# Side-chain choices for a nanobody against an Acinetobacter ORF-3 family protein

A site made of exposed β-strands asks a binder to do several things at once: pair with backbone polar groups, cover the hydrophobic side chains between the strands, and accommodate lysines around the rim. The target here was a plasmid pRiA4b ORF-3 family protein from Acinetobacter, possibly a single domain of it. All structures and outcomes were computed by structure prediction, and binding was never measured.

Target sequence: LKSSDEVFQLKISLLGSDPEIWRTIQISSAATLSRLHKAIQSAFDWEDSHLHEFTTIKHEKINKRQKLKEVLRVGKKIIYTYDLSL

Starting nanobody: QVQLQESGGGLVQAGGSLRLSCATSTHTISRYDMAWFRQAPGKEREFVAVLYWGGDDTDYANSVKNRFTISRDNAKNTVYLQMNSLKPEDTAVYYCAAEPGGYGVIVRGRELNWGQGTQVTVSS

Folding the sequences together gives this model.
């Protein structure tokens, strides 16, 4: 039997924190960005009560239906913005 | 707290050159992806260039390729944007940004603000 998925270990860092505030999560590479959103919310005990989005470091929007293995490549990171109502 | 300060903007004629600087006293820039963005009046902020952490890997918006060069001076803890062959379309406020180096996900909150930037005006 063939497994199509691997498990990513992701460091989730809060931009601008000093000292750095971060969490590590494990998540299937086949999970969508929508699932990653929920994992981030849970990792920081947030209530999922504000708008969010994912972008590349170039600030290009990423569709939340895309899978992690499609958007996370070696040497690349993505930006999760929460509380867009400002 | 990463405090980035942009400088080097000004008024220049089309075809001219400017070098923008981005410095911080609070963090070591070689540990960060350093990027430039710009915003013209009435337009959305757009990506210009990035210098990836740890080395010399770079990327550029198509509109500035071969005219702009991003670079770093680790001794001065400063990132530069050399802008050559400037066009009126390059007129904008230019902003520097830093994202922690490495892999994974960067969470950005509501309190993150761009700096004041540096105005570049290219006249014909």

Residues are numbered sequentially along each chain, without an antibody numbering scheme.

In the starting model, the nanobody's CDR3 lay between target strands, with residues 104 to 108 pairing alternately with the backbone from Ile78 to Tyr82 and from Lys11 to Leu15. Nearby, the binder's Asp33 and Asp59 formed salt bridges with the target's Lys77 and Lys58, respectively. Each design was built on and compared with the baseline, the best sequence up to that point.

## 1. Position 107

Changing valine 107 to isoleucine in CDR3 left predicted binding about the same. The valine paired with the backbone of the target's Ser13 and Leu15 and rested against Leu14, Trp46 and Tyr80. Isoleucine kept all this and reached Ile12, Ile40 and Phe44 as well. There was evidently room for an extra carbon, but filling it brought no clear benefit, and valine stayed.

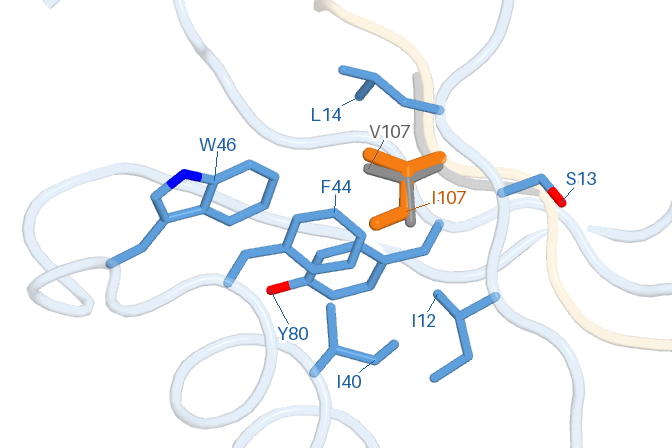
Valine 107 (old side chain, gray) to isoleucine (new, orange), with target residues including Ile40, Phe44 and Trp46 in blue. Here and below, any dashes link polar atoms that lie close in one sampled model; only those that persist from model to model count as bonds in the text.

## 2. Position 108

With arginine 108 to threonine in CDR3, the nanobody was predicted to bind more weakly. Arginine had lain across the target's Leu15, Ile79 and Thr81 while its backbone paired with Tyr80 and Tyr82. The variant could not be placed reliably and was dropped. Threonine may be too short to cover that surface.

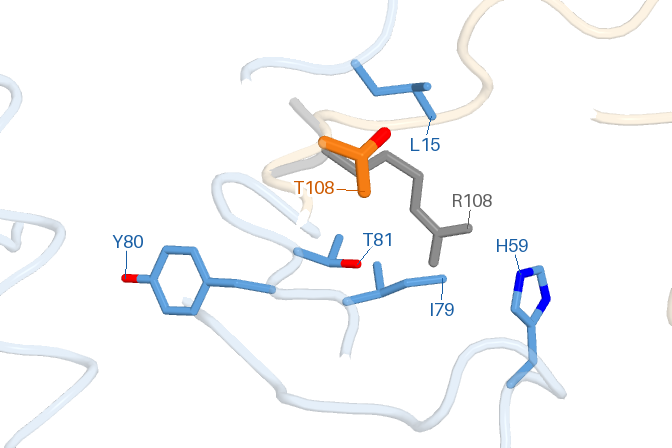
Arginine 108 to threonine, near the target's Leu15, Ile79 and Thr81.

## 3. Position 103

Tyrosine 103 to phenylalanine, also in CDR3, was expected to give a stronger binder. Tyrosine had touched the target's Val74 and Gly75, whereas phenylalanine settled among Leu1, Phe8, Leu10, Leu72, Arg73 and Val74. Removing the hydroxyl plausibly made the ring easier to bury in this largely nonpolar patch. The binder's Gly102 also gained a backbone hydrogen bond to the target's Lys77. This design became the baseline.

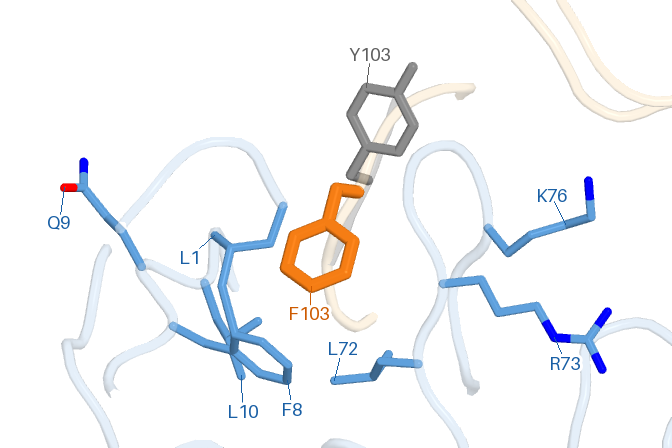
Tyrosine 103 to phenylalanine, with the target's Leu1, Phe8, Leu10 and Leu72.

## 4. Positions 102 and 103

Combining glycine 102 to tyrosine with phenylalanine 103 to methionine produced a design predicted to bind far more weakly. Tyr102 leaned on the target's Lys11 and gave up the glycine's hydrogen bond to Lys77, while Met103 lost touch with Leu1 and Leu72. Lost glycine flexibility or the missing ring could be responsible. Neither substitution was kept.

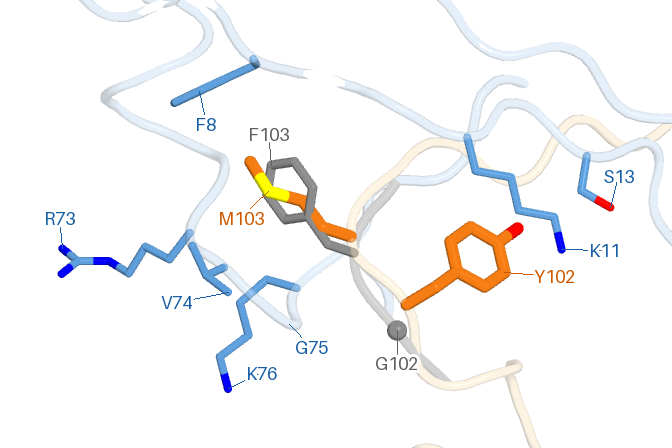
Glycine 102 to tyrosine and phenylalanine 103 to methionine, near the target's Phe8, Lys11 and Val74.

## 5. Position 106

Isoleucine 106 to threonine, midway along the paired stretch of CDR3, made little difference to predicted binding. Threonine stopped resting on the target's Lys77 but preserved the Leu15 contact and the backbone pairing with Ile78 and Tyr80. A large hydrophobic group thus seemed unnecessary here. The baseline was unchanged.

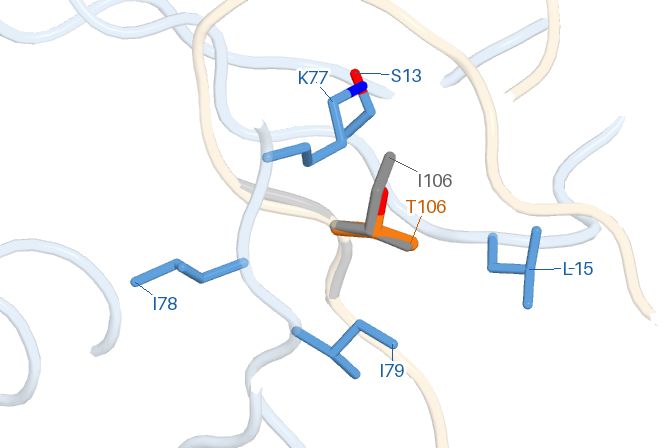
Isoleucine 106 to threonine, beside the target's Leu15, Lys77 and Ile78.

## 6. Positions 104 and 106

When glycine 104 to aspartate accompanied isoleucine 106 to threonine, the nanobody was predicted to bind more tightly. Glycine had paired only with the target's Ile78. Aspartate added backbone pairing with Lys11, contacted Leu1 and Leu10, and hydrogen-bonded through its side chain to the backbone of Leu1 and Lys11. Since Thr106 alone had been neutral, the gain probably came from the aspartate, whose carboxylate suits exposed backbone NH groups.

The binder's Phe103 also shifted, leaving the target's Leu10 and Leu72 for Lys11, Ile12, Ser13, Glu20 and Trp22. Both substitutions entered the baseline.

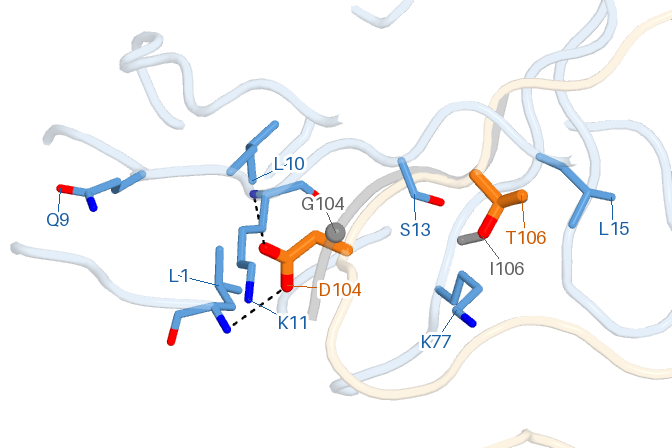
Glycine 104 to aspartate and isoleucine 106 to threonine, with the target's Leu1, Leu10, Lys11 and Leu15.

## 7. Position 106

The design carrying threonine 106 to alanine was expected to bind about as well as the baseline. Alanine no longer reached the target's Leu15, yet still paired with Ile78 and Tyr80. This suggested that the backbone did most of the work at this position. Threonine was retained.

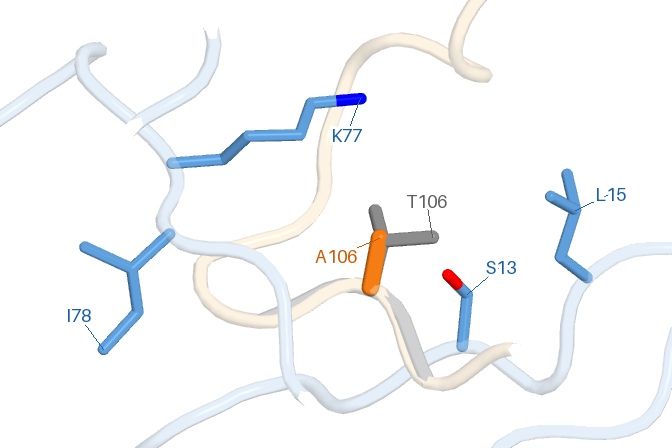
Threonine 106 to alanine, near the target's Ser13, Leu15 and Ile78.

## 8. Position 105

For valine 105 to isoleucine in CDR3, predicted binding was essentially unchanged. Both residues paired with the target's Lys11 and Ser13 and contacted Ile12, and isoleucine extended to the helical residues Leu36 and Ile40. Elsewhere, the binder's Arg110 lost its salt bridge to the target's Asp83. As at 107, deeper hydrophobic reach gave no net gain, so valine remained.

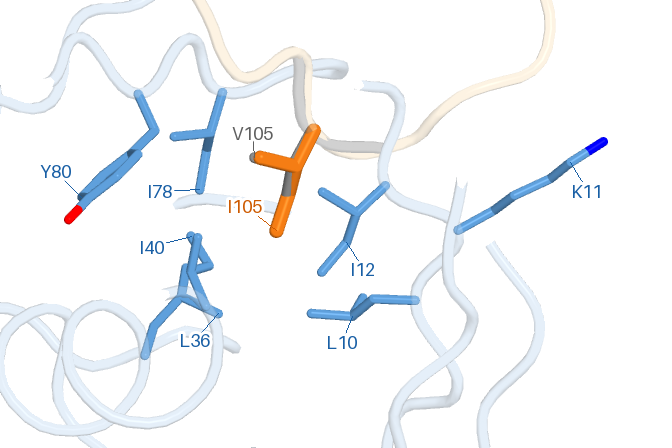
Valine 105 to isoleucine, among the target's Ile12, Leu36 and Ile40.

## 9. Positions 105 and 106

Valine 105 to phenylalanine together with threonine 106 to isoleucine was expected to make a much weaker binder. No dependable arrangement of the complex emerged, and the pair was discarded. Isoleucine had been tolerated at 106 earlier, so suspicion falls on Phe105. Its rigid ring may not fit where valine met the target's Ile12.

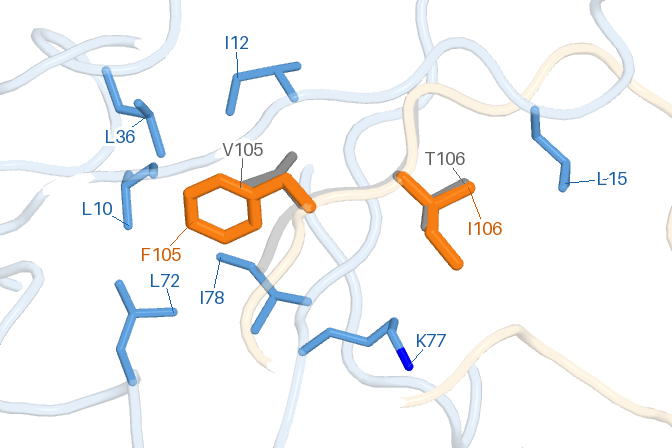
Valine 105 to phenylalanine and threonine 106 to isoleucine, near the target's Ile12, Leu36 and Ile78.

## 10. Positions 59 and 103

Aspartate 59 to glycine in CDR2, paired with phenylalanine 103 to leucine, gave a design predicted to bind much more weakly. Its placement was too uncertain to read contacts from. The changes removed both the salt-bridge partner of the target's Lys58 and the ring beside Trp22, so the loss could not be assigned to either. The baseline stood.

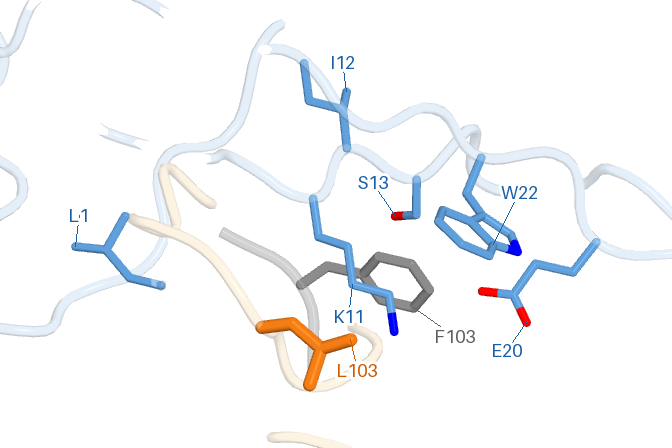
Phenylalanine 103 to leucine, laid onto the earlier design's pose near the target's Lys11, Glu20 and Trp22.

## 11. Position 104

A far weaker binder was expected from aspartate 104 to serine. The model no longer found a convincing binding geometry. Serine is shorter and uncharged, and probably could not replace the carboxylate's hydrogen bonds to the backbone of the target's Leu1 and Lys11. Aspartate stayed.

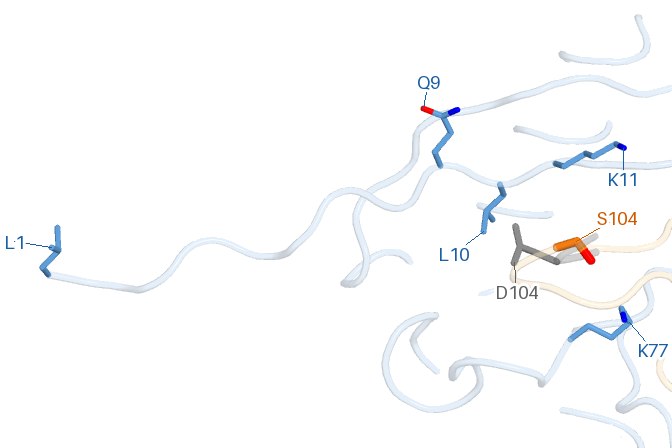
Aspartate 104 to serine, with the target's Leu1, Leu10 and Lys11.

## 12. Position 50

With valine 50 to tyrosine in CDR2, the design was predicted to bind more tightly. Valine had only grazed the target's Ile57, and the larger ring lay against it, plausibly covering that hydrophobic side chain better. The binder's Glu99 gained a salt bridge to the target's Lys77, although its Asp33 moved off Ile57 and its Phe37 and Asp59 lost packing against Lys58. Tyr50 was carried forward.

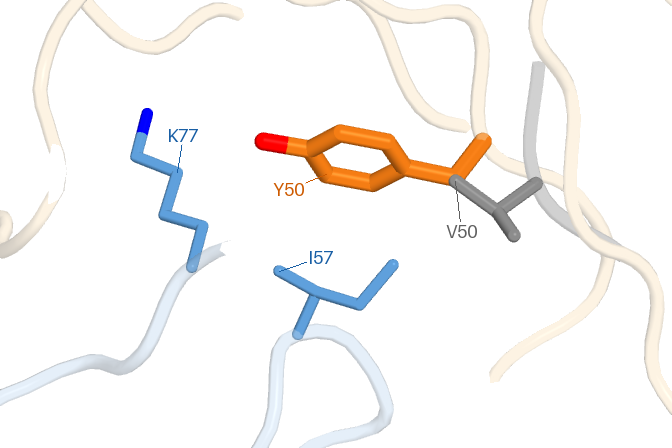
Valine 50 to tyrosine, with the target's Ile57 and Lys77.

## 13. Positions 106 and 109

Threonine 106 to serine plus glycine 109 to leucine, both in CDR3, weakened predicted binding. In this baseline, Thr106 hydrogen-bonded to the target's Ser13 and Lys77, but serine kept only the backbone pairing. Leu109 reached the target's Leu14, Trp46 and Tyr82, where glycine had made little contact, and the binder's Arg108 lost a hydrogen bond to the target's Thr81. The polar losses or a stiffer loop may have outweighed the new packing. Neither change was adopted.

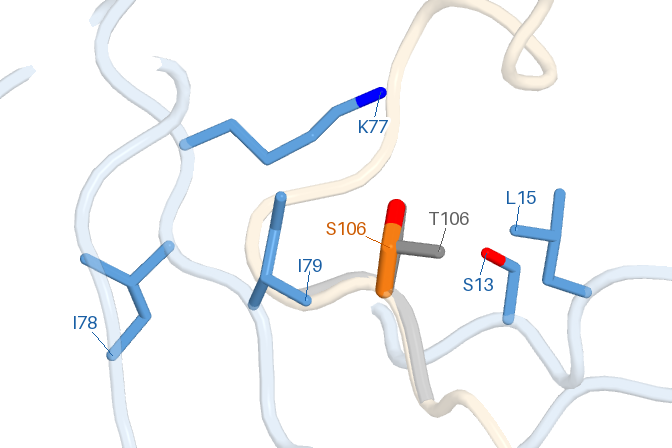
Threonine 106 to serine, near the target's Ser13 and Lys77.

## 14. Positions 104 and 112

The combination of aspartate 104 to serine and leucine 112 to tyrosine was expected to be a weaker binder. Ser104 still paired with the target's Lys11 and Ile78 but lacked the aspartate's side-chain hydrogen bonds, consistent with serine's earlier result. Later in CDR3, Tyr112 contacted the target's Leu15, whereas leucine had just brushed His59. Its own effect could not be separated, and both changes were set aside.

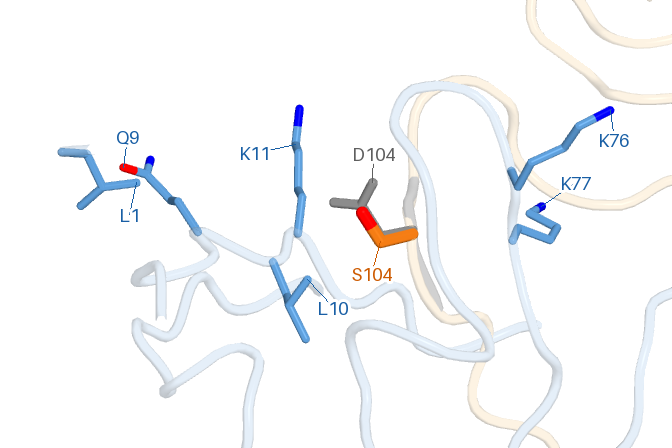
Aspartate 104 to serine, beside the target's Leu1, Leu10 and Lys11.

## 15. Position 103

After phenylalanine 103 to isoleucine, the nanobody was predicted to bind more weakly. Isoleucine held on to the target's Lys11 and Ser13 and touched Lys77, but lost Ile12, Glu20 and Trp22. The binder's Thr106 also lost its hydrogen bond to Ser13. A flat ring appeared to span this surface better than a branched chain, and phenylalanine was kept.

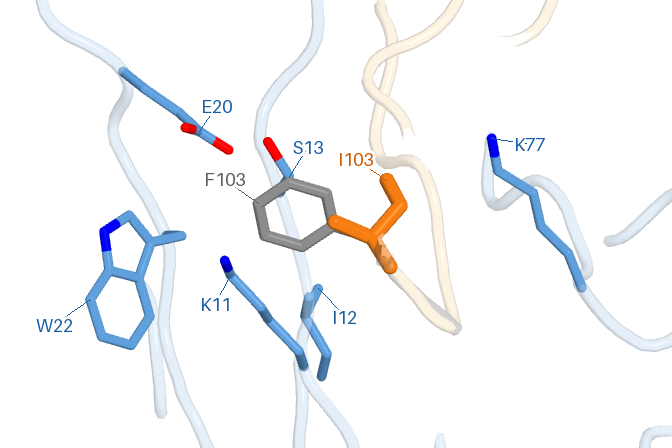
Phenylalanine 103 to isoleucine, with the target's Lys11, Glu20 and Trp22.

## 16. Position 52

Tyrosine 52 to phenylalanine in CDR2 was expected to yield a much weaker binder. The ring still rested on the target's Ile57, but the hydrogen bond to the backbone of Gly75 disappeared, as did the bond between the binder's Thr106 and the target's Ser13. The hydroxyl probably anchored CDR2, so removing it had the opposite effect to the same change at 103. Tyrosine stayed.

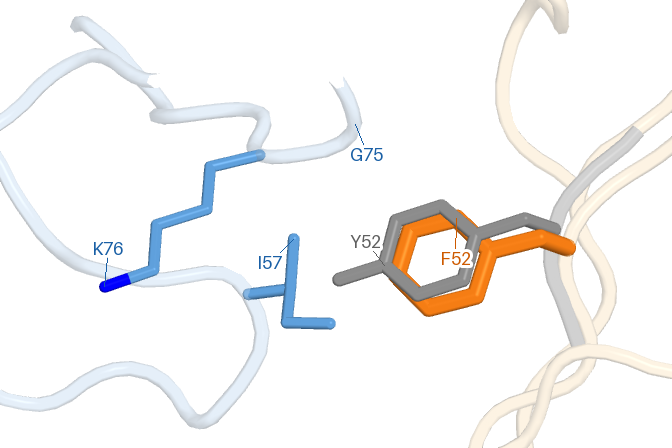
Tyrosine 52 to phenylalanine, near the target's Ile57 and Gly75.

## 17. Position 100

Predicted binding fell with proline 100 to isoleucine in CDR3. Isoleucine kept the backbone hydrogen bond to the target's Lys77 but traded proline's contacts with Ser13 and Leu15 for one with Glu20, a poor partner for a hydrocarbon. The binder's Thr106 again lost its bond to Ser13. Proline, which may also help shape the loop, was retained.

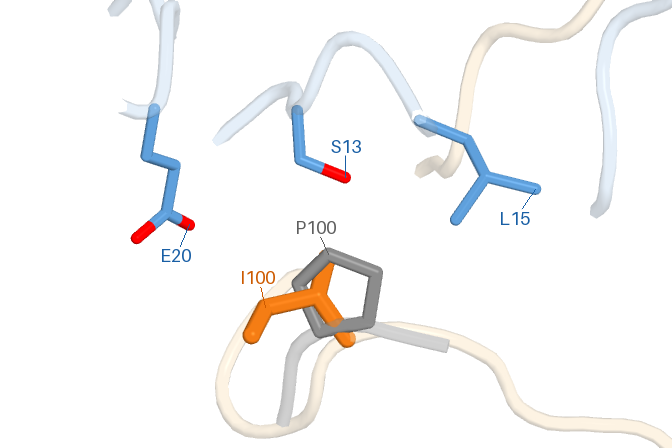
Proline 100 to isoleucine, with the target's Ser13, Leu15 and Glu20.

## 18. Position 107

Valine 107 to glutamine was predicted to bind far more weakly. The variant had no trustworthy position on the target and was not kept. In the baseline geometry, its amide would have faced the target's Leu14, Trp46 and Tyr80. Burying a polar group there is probably costly, which fits the tolerance of valine and isoleucine.

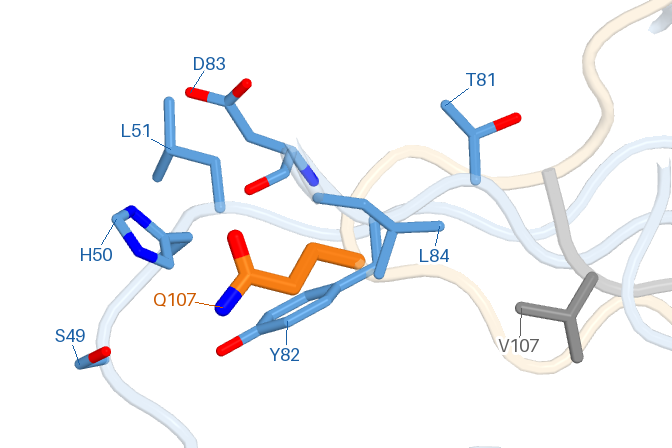
Valine 107 to glutamine, laid onto the earlier design's pose, with target residues including His50, Leu51 and Tyr82.

## 19. Positions 103 and 108

With phenylalanine 103 to tyrosine and arginine 108 to isoleucine, a weaker binder was expected. Tyr103 kept the ring's contacts and added a hydrogen bond to the target's Glu20. Ile108 preserved arginine's packing and backbone pairing but lost the hydrogen bond to the target's Thr81. Such small contact changes did not clearly explain the decline, and neither substitution was adopted.

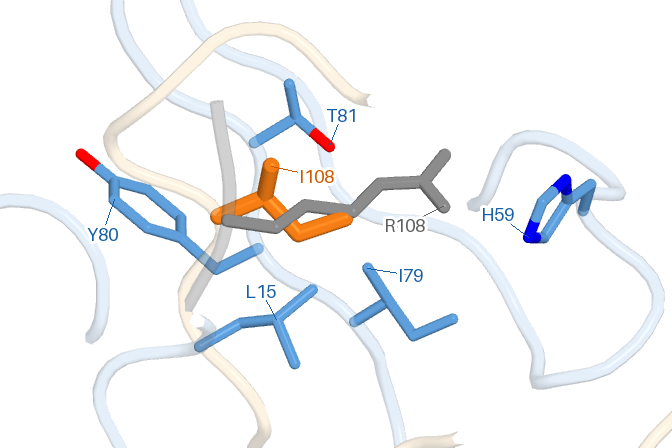
Arginine 108 to isoleucine, near the target's Leu15, Ile79 and Thr81.

## What this target wants

The best design overall was design 12, carrying valine 50 to tyrosine, tyrosine 103 to phenylalanine, glycine 104 to aspartate and isoleucine 106 to threonine. It was predicted to bind far more tightly than the starting nanobody, with a confidently modelled interface.

Final nanobody: QVQLQESGGGLVQAGGSLRLSCATSTHTISRYDMAWFRQAPGKEREFVAYLYWGGDDTDYANSVKNRFTISRDNAKNTVYLQMNSLKPEDTAVYYCAAEPGGFDVTVRGRELNWGQGTQVTVSS

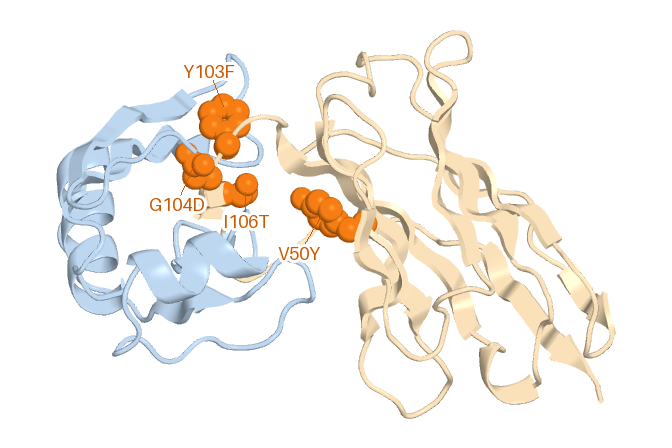
The final complex, with the target pale blue, the binder pale orange and side chains that differ from the start as orange spheres.

The predictions favored a CDR3 whose residues 104 to 108 paired with both target strands. Binder positions 105 and 107 suited valine or isoleucine, while 106 tolerated isoleucine, threonine or alanine. Around them, the preferred residues were proline at 100, phenylalanine at 103, aspartate at 104 to meet exposed target backbone, and arginine at 108 to lie across the target's Leu15, Ile79 and Thr81.

Outside CDR3, the models favored tyrosines at 50 and 52 against the target's Ile57, with the hydroxyl of 52 reaching Gly75. Acidic binder residues at 33, 59 and 99 met the target's Lys77 and Lys58, though none was tested alone.

The predictions argued against a polar side chain at 107, serine at 104, threonine at 108, isoleucine at 100 or 103, loss of the Tyr52 hydroxyl and, less certainly, an aromatic ring at 105.